Antibody variants against an Aeromonas caviae tetratricopeptide repeat protein

The target was a tetratricopeptide repeat protein from Aeromonas caviae, possibly a single domain of it. Its largely helical site presented a nonpolar patch, along with charged and polar side chains, to an antibody Fv. All structures and binding effects described here were computed, and none was measured in a laboratory.

Target sequence: GNMYAEGKGEAEDIQQAHAWWRKAAEQGNAEAQFNLGLMYAKGQGVPQDDKQAVIWLRKAAEQGNAEAQFNLGVMY

Starting Fv: VH: QVQLVESGGGVVQPGRSLRLSCAASGFTFSDANMHWVRQAPGKGLEWVAVILNIKGATYSVDSVKGRFTISRDNSKNTLFLQMNSLRAEDTAVYYCAKLYSKIPGDGDEDVWGQGTTVTVSS VL: QSVLTQPPSVSAAPGQKVTISCSGSSSLIYYMFVSWYQQLPGTAPKLLIYDDTKRLSGIPDRFSGSKSGTSTTLGITGLQTGDEADYYCGTVDSSKKRFVFGGGTKLTVL

Computed backbone of the complex, before any changes:
Amino acid sequence: GNMYAEGKGEAEDIQQAHAWWRKAAEQGNAEAQFNLGLMYAKGQGVPQDDKQAVIWLRKAAEQGNAEAQFNLGVMY
Amino acid sequence: QVQLVESGGGVVQPGRSLRLSCAASGFTFSDANMHWVRQAPGKGLEWVAVILNIKGATYSVDSVKGRFTISRDNSKNTLFLQMNSLRAEDTAVYYCAKLYSKIPGDGDEDVWGQGTTVTVSS
Amino acid sequence: QSVLTQPPSVSAAPGQKVTISCSGSSSLIYYMFVSWYQQLPGTAPKLLIYDDTKRLSGIPDRFSGSKSGTSTTLGITGLQTGDEADYYCGTVDSSKKRFVFGGGTKLTVL
């Protein structure tokens, strides 16, 4: 019951978002790659990992995702 | 030891141009993303533009697009802001800045210059 | 008028505590990294807090950052007269490919 939310419902939603974006990102979806990169940069749904963040943001940026180009540049 | 020094400000009439310079020292300039931030008299900070270390990609706030161009010369450790078609609302102190970066080894200090004043007066 | 909302001013006596809020959309606050800057009178801004809660090296621990949902807060305890300054939050506005500052908060230590 309540213990399902003891890790905070927000944390479980973020874990589900990570799984969804990982699947789409691996299939080449640039927006998913961008979002996955941000999740790694912030540590949302995954342990923070700047190396992974850069990898995924770069993939999205190379496909022309303008937000990824900007975020990669100003944050990294 | 790490330092940014702006120059090129002044008093100009509307419609005229100015070019601001920012001399950098004490860090690897070519690795840094460089920003301009302005502050109108008695007002808050407004981000103006950035030029990235990779490929020189640039981004700017909508109010200056088409009028201001940010550029850099890595061989001279110098950042520039070319300001054309100046308007009264461009009156501000202009700061160059190396904002904090998450990438290790990027010279990670937040660094701002002292600012240079641009006054656009009719 | 900034897309990041801060109170225009706050004040408290020396030794007291204040908080300064910064709020905005989920895309600006919840999903991004909030920084806090101090601008002492007549000087350039300087970074205090980055990545929502992390103090830059050399910043006293009486400065703290926190985030809840679409709101972030700079906390300052043990106020000193030298803390009188303008304080700004800042974040990336990803969809507009810009950096954005809050409107600023003037802290007066009375």

Numbering is sequential along each chain. Antibody residues are marked VH or VL, and unmarked residues belong to the target. At the start, the Fv rested against Phe70, Val74, Met75 and Tyr76, while VL Asp52 formed a salt bridge with Lys42. Each step modified the current lead, the best design up to that point.

The first step, VH Y59D, replaced a tyrosine that lay against Phe70. The predicted affinity trailed that of the starting design. No reliable binding geometry emerged, but a small, charged aspartate was probably a poor substitute for a ring beside a phenylalanine.

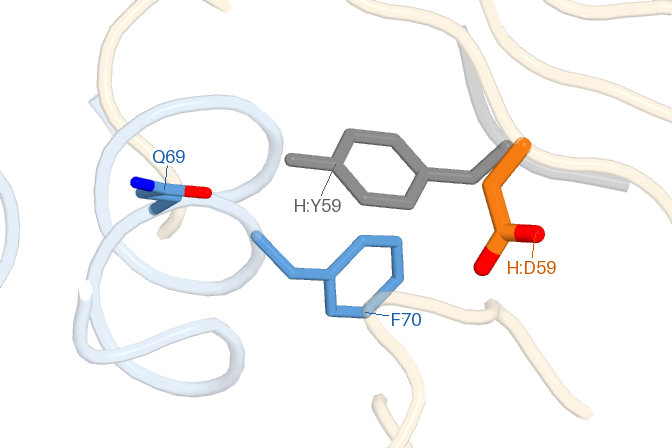
VH Y59D on the earlier design's pose, with the old side chain gray, the new one orange, and target Gln69 and Phe70 blue. Dashes in these pictures mark polar contacts in a single prediction; some don't hold up in repeat predictions, and the text doesn't count them.

VL F33K put lysine in place of a ring nestled against Ala41, Lys42 and Met75. When it was introduced, the modelled complex was weaker. Its arrangement was uncertain, though lost packing and a positive charge near Lys42 were plausible causes.

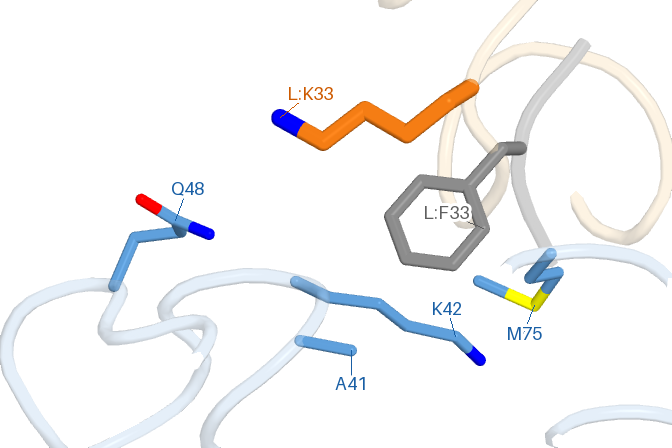
VL F33K with target Ala41, Lys42, Gln48 and Met75.

VL R98F changed an arginine that only grazed Phe70. Given this substitution, the variant was expected to fall short of the current lead in binding. It could not be placed with confidence, and a rigid ring may have been hard to fit there.

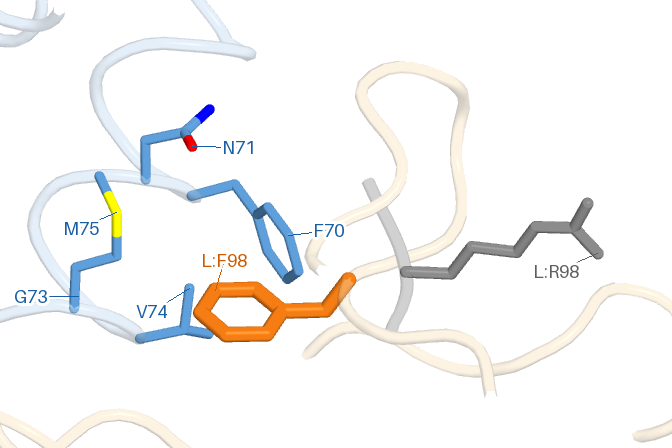
VL R98F on the earlier pose, with target Phe70, Asn71 and Val74.

VL F33R exchanged the ring beside Ala41, Lys42 and Met75 for arginine. After this change, the Fv showed a loss in predicted affinity. No dependable pose resulted, and as with lysine, a cation probably suited the neighbourhood of Lys42 poorly.

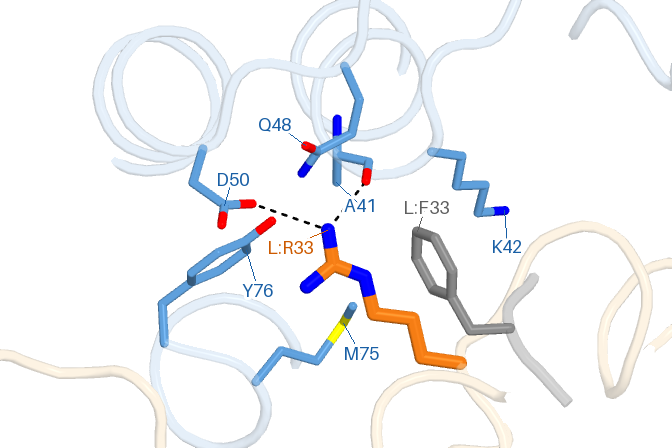
VL F33R with target Ala41, Lys42, Asp50 and Met75.

VH S101D and VH D106L came together, replacing a serine that brushed Met75 and Tyr76 and an aspartate with no steady target contact. The pair weakened computed affinity and left the binding mode unresolved. Moving a negative charge toward nonpolar surface may have been costly, but neither substitution was tested alone.

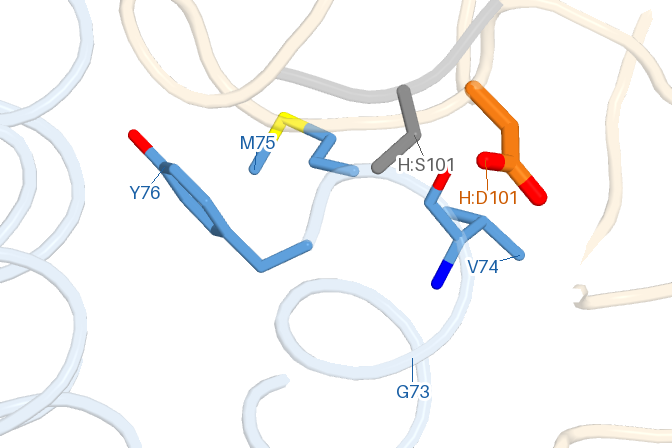
VH S101D on the earlier pose, with target Val74, Met75 and Tyr76.

VL R98A trimmed the arginine at the edge of Phe70 to alanine. The predicted affinity it conferred exceeded that of the current lead, and it was carried forward. The alanine itself scarcely reached Phe70, but neighbouring VL Phe99 now settled against Phe70 and Val74, and VL Ser94 traded its hydrogen bond to Glu67 for packing. Since alanine outranked both arginine and phenylalanine, a small residue probably let its neighbours approach the target.

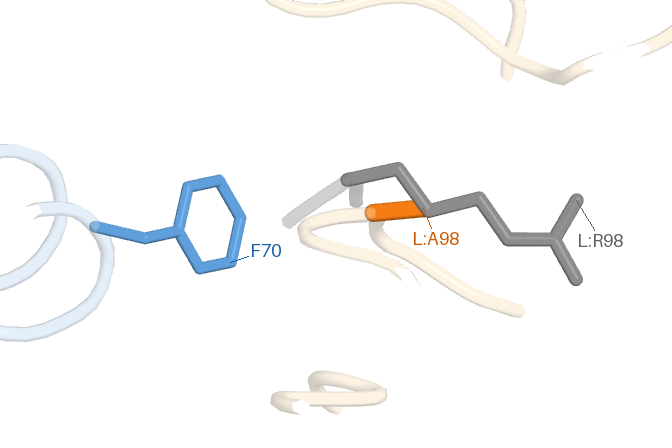
VL R98A with target Phe70.

VH I54K replaced an isoleucine in marginal contact with Tyr76. With lysine introduced, the modelled complex was tighter, and this variant became the current lead. The lysine was just as marginal, while VH Lys102 lost its salt bridge to Asp50 and its packing against Met75, and VH Ile103 lost a backbone hydrogen bond to Met75. These contacts did not explain the gain.

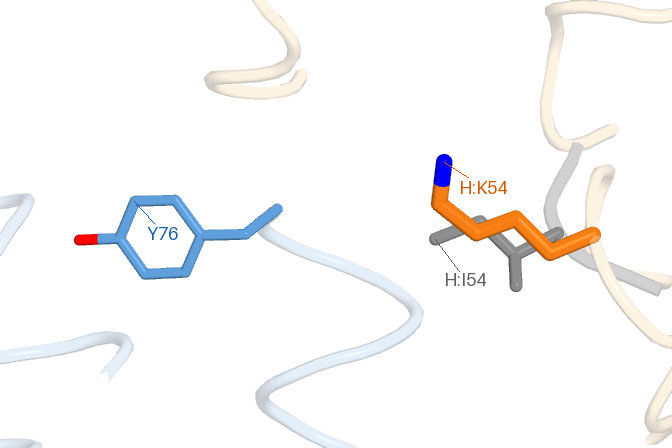
VH I54K with target Tyr76.

VL Y31F removed the hydroxyl from a tyrosine that skimmed Leu38, Lys42 and Gln44. The variant was expected to bind about as well as the current lead, which was retained. Phenylalanine made the same faint contacts, suggesting that the hydroxyl contributed little in this design.

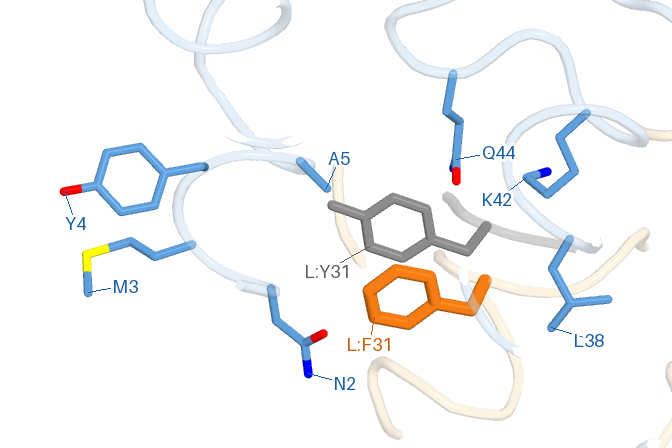
VL Y31F with target Tyr4, Leu38, Lys42 and Gln44.

VL K97N shortened a lysine that lay along Ala66 and Phe70. Afterward the Fv showed a large loss in predicted affinity and had no well-defined pose. Lysine's long hydrocarbon stem can serve as a nonpolar surface, and the short, polar asparagine probably could not replace it.

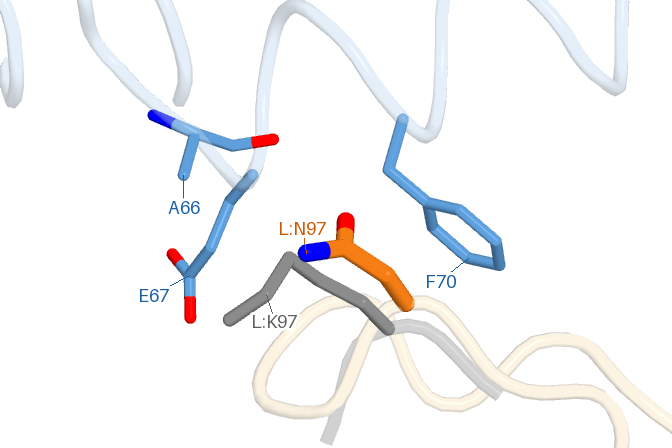
VL K97N on the earlier pose, with target Ala66, Glu67 and Phe70.

VL F33E placed an acid where the ring met Ala41, Lys42 and Met75. This weakened computed affinity. Glutamate only grazed Ala41 and Lys42, and packing also lapsed between VL Tyr30 and Ile14 and between VL Ser94 and Glu67. A charge complementary to Lys42 apparently did not make up for the missing ring.

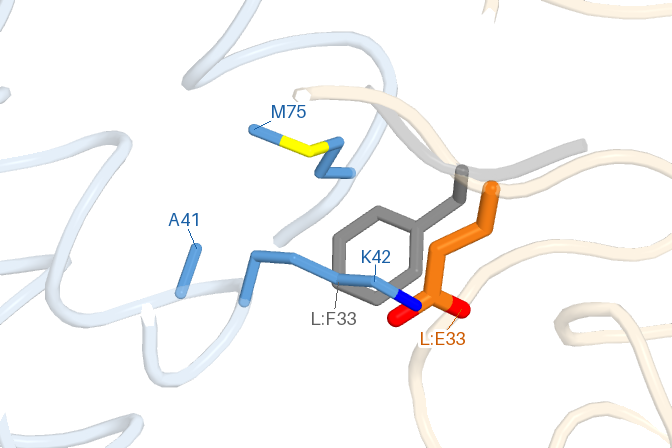
VL F33E with target Ala41, Lys42 and Met75.

VL S27D altered a serine that had no lasting contact with the target. The resulting affinity was predicted to trail far behind that of the current lead. Aspartate found no steady partner either, but the Fv shifted on the target. An indirect effect on the CDR-L1 loop was possible, although local contacts offered no explanation.

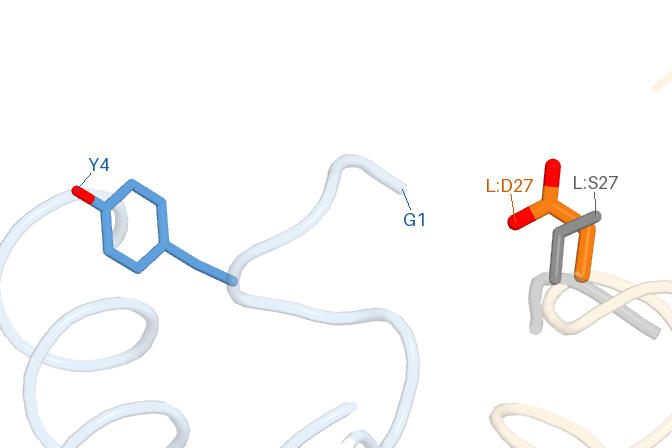
VL S27D with target Gly1 and Tyr4.

VL F33L substituted an aliphatic side chain for the ring against Ala41, Lys42 and Met75. When it was introduced, the modelled complex was weaker. Leucine kept only the contact with Lys42. The salt bridge from VL Asp52 to Lys42 disappeared, as did the packing of VL Tyr30 with Ile14 and VL Ser94 with Glu67. Hydrophobicity alone seemed insufficient, perhaps because a broad, flat ring was needed to span all three partners.

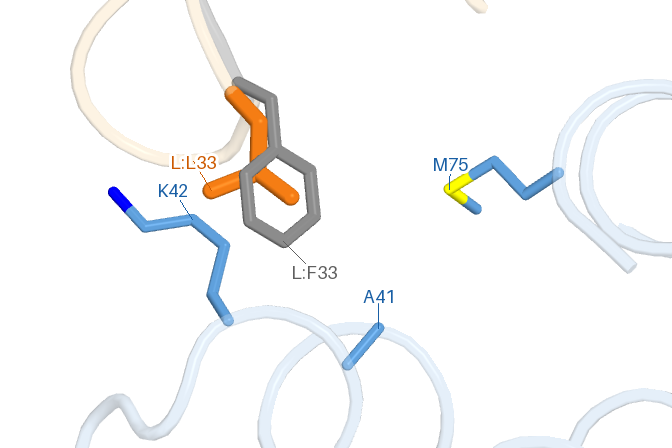
VL F33L with target Ala41, Lys42 and Met75.

VH S101L and VL V92L were made together. In the current lead, the serine lightly touched Val74 and Met75, and the valine rested on Phe70. Given both leucines, the variant was expected to surpass that lead in binding, and both were carried forward.

VL Leu92 reached across Phe70, Val74 and Met75, whereas VH Leu101 merely brushed Val74. Elsewhere, VH Pro104 came against Tyr76, VL Tyr31 gained a hydrogen bond to His18, and VL Asp51 formed a salt bridge with Lys42. The backbone hydrogen bond from VH Lys102 to Met75 was lost, along with the packing of VL Tyr30 with Ile14 and VL Phe99 with Phe70. Fuller coverage of the nonpolar patch was a likely benefit, but neither leucine could be credited separately.

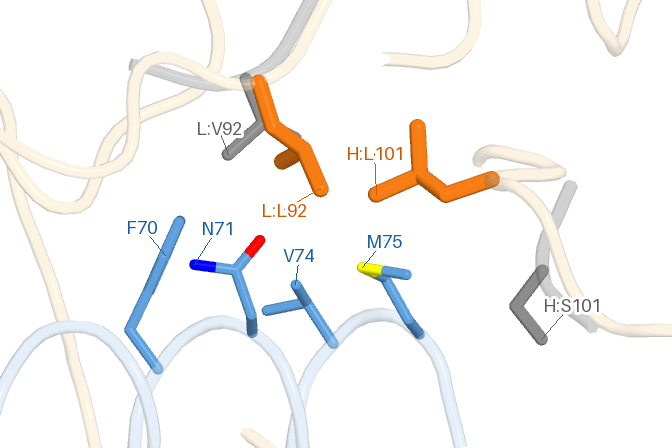
VL V92L and VH S101L with target Phe70, Asn71, Val74 and Met75.

VL F33W and VL K97F enlarged the ring beside Ala41, Lys42 and Met75 and replaced the lysine along Ala66 and Phe70. After this step, predicted affinity fell steeply, and no trustworthy pose was obtained. Either bulky ring might have crowded the interface, and their effects could not be separated.

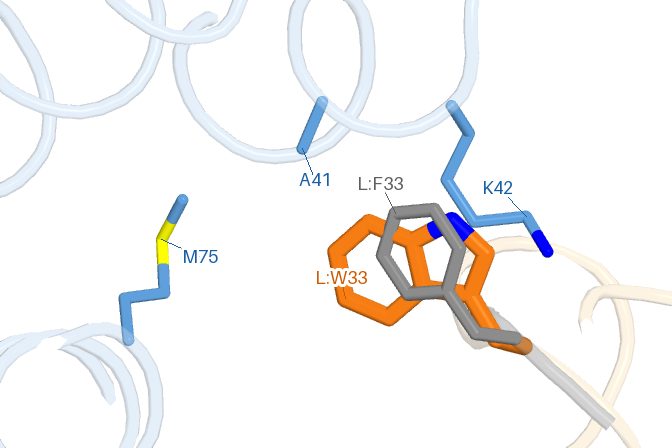
VL F33W with target Ala41, Lys42 and Met75.

VH V50M and VH K102I changed a valine without steady target contact and a lysine that, in the current lead, again paired with Asp50. Together they greatly weakened computed affinity. The methionine reached Phe70 and the isoleucine met Val74 and Met75, but the salt bridge was gone. So were the hydrogen bonds from VH Asn33 to the Gly73 backbone and from VL Tyr31 to His18, and the contact of VH Pro104 with Tyr76. The added nonpolar contact apparently did not repay these losses, whichever substitution was chiefly responsible.

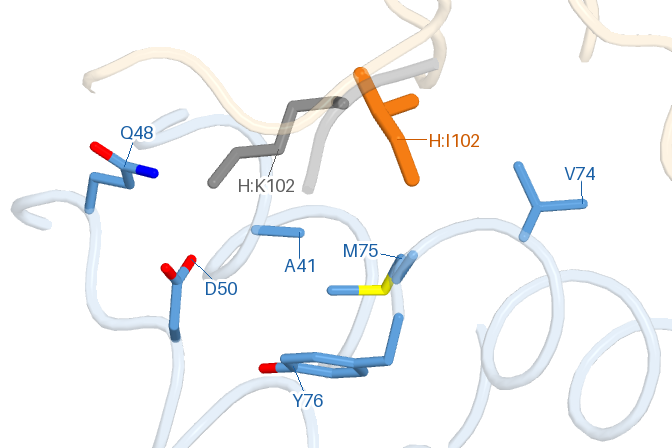
VH K102I with target Asp50, Val74, Met75 and Tyr76.

VH L52Y and VL S26M replaced a leucine seated on Gly73 and Val74 and a serine lying against Glu6. The predicted affinity of the pair trailed that of the current lead by a wide margin, and the geometry was uncertain. Tyrosine may have been too large so near the helix backbone at Gly73, though the methionine could also have been responsible.

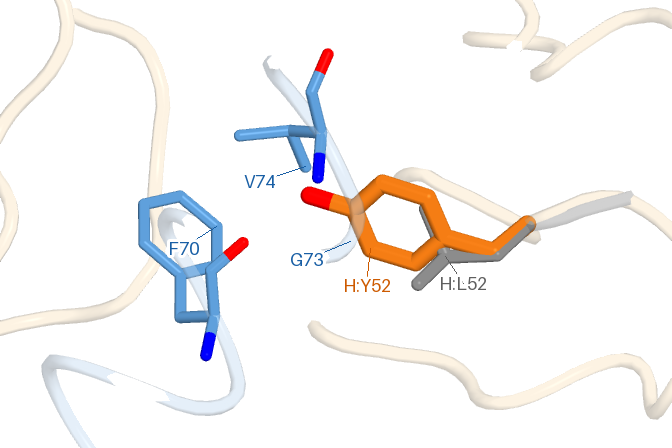
VH L52Y on the earlier pose, with target Phe70, Gly73 and Val74.

VL Y31I replaced a tyrosine that by now hydrogen-bonded to His18 and lay against His18, Trp21 and Gln44. When isoleucine was introduced, the modelled complex was far weaker. Those contacts gave way to a backbone hydrogen bond with Lys42, and VL Asp51 lost its salt bridge to that lysine. The earlier tolerance of phenylalanine suggested that the ring mattered, although that comparison preceded the bond to His18.

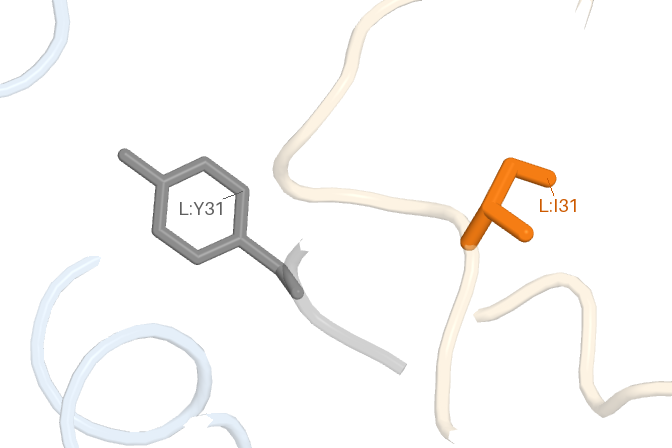
VL Y31I with the old binder laid onto the new pose and no target residue close enough to be drawn.

The best design overall carried VH I54K, VH S101L, VL V92L and VL R98A. It was predicted to bind far better than the starting Fv, with a confidently modelled interface.

Final Fv: VH: QVQLVESGGGVVQPGRSLRLSCAASGFTFSDANMHWVRQAPGKGLEWVAVILNKKGATYSVDSVKGRFTISRDNSKNTLFLQMNSLRAEDTAVYYCAKLYLKIPGDGDEDVWGQGTTVTVSS VL: QSVLTQPPSVSAAPGQKVTISCSGSSSLIYYMFVSWYQQLPGTAPKLLIYDDTKRLSGIPDRFSGSKSGTSTTLGITGLQTGDEADYYCGTLDSSKKAFVFGGGTKLTVL

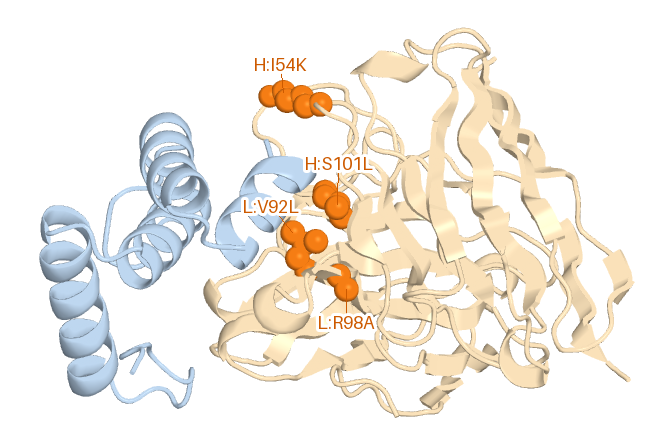
The whole final complex, with the target pale blue, the binder pale orange, and side chains that differ from the start as orange spheres.

For this target, the predictions favored close nonpolar coverage from Phe70 to Tyr76. VH Tyr59, VL Leu92 and the long side chain of VL Lys97 gathered around Phe70, VH Leu52 covered Gly73 and Val74, and VH Ile103 and VH Pro104 met Met75 and Tyr76. They also favored phenylalanine at VL 33, an aromatic ring at VL 31, a small residue at VL 98 and, for unclear reasons, lysine at VH 54. Polar partners completed the preferred interface, with acids at VL 51 and VL 52 for Lys42, lysine at VH 102 for Asp50, and hydrogen bonds from VH Asn33, VL Tyr30 and VL Ser94 to Gly73, Gln44 and Asn71, respectively.

The predictions disfavored a charge or leucine at VL 33, aspartate at VH 59 or VL 27, asparagine at VL 97 and isoleucine at VL 31. Less certainly, because the evidence came from paired substitutions, they also disfavored adding bulky rings at positions already packed and trading the Asp50 salt bridge for more hydrophobic contact.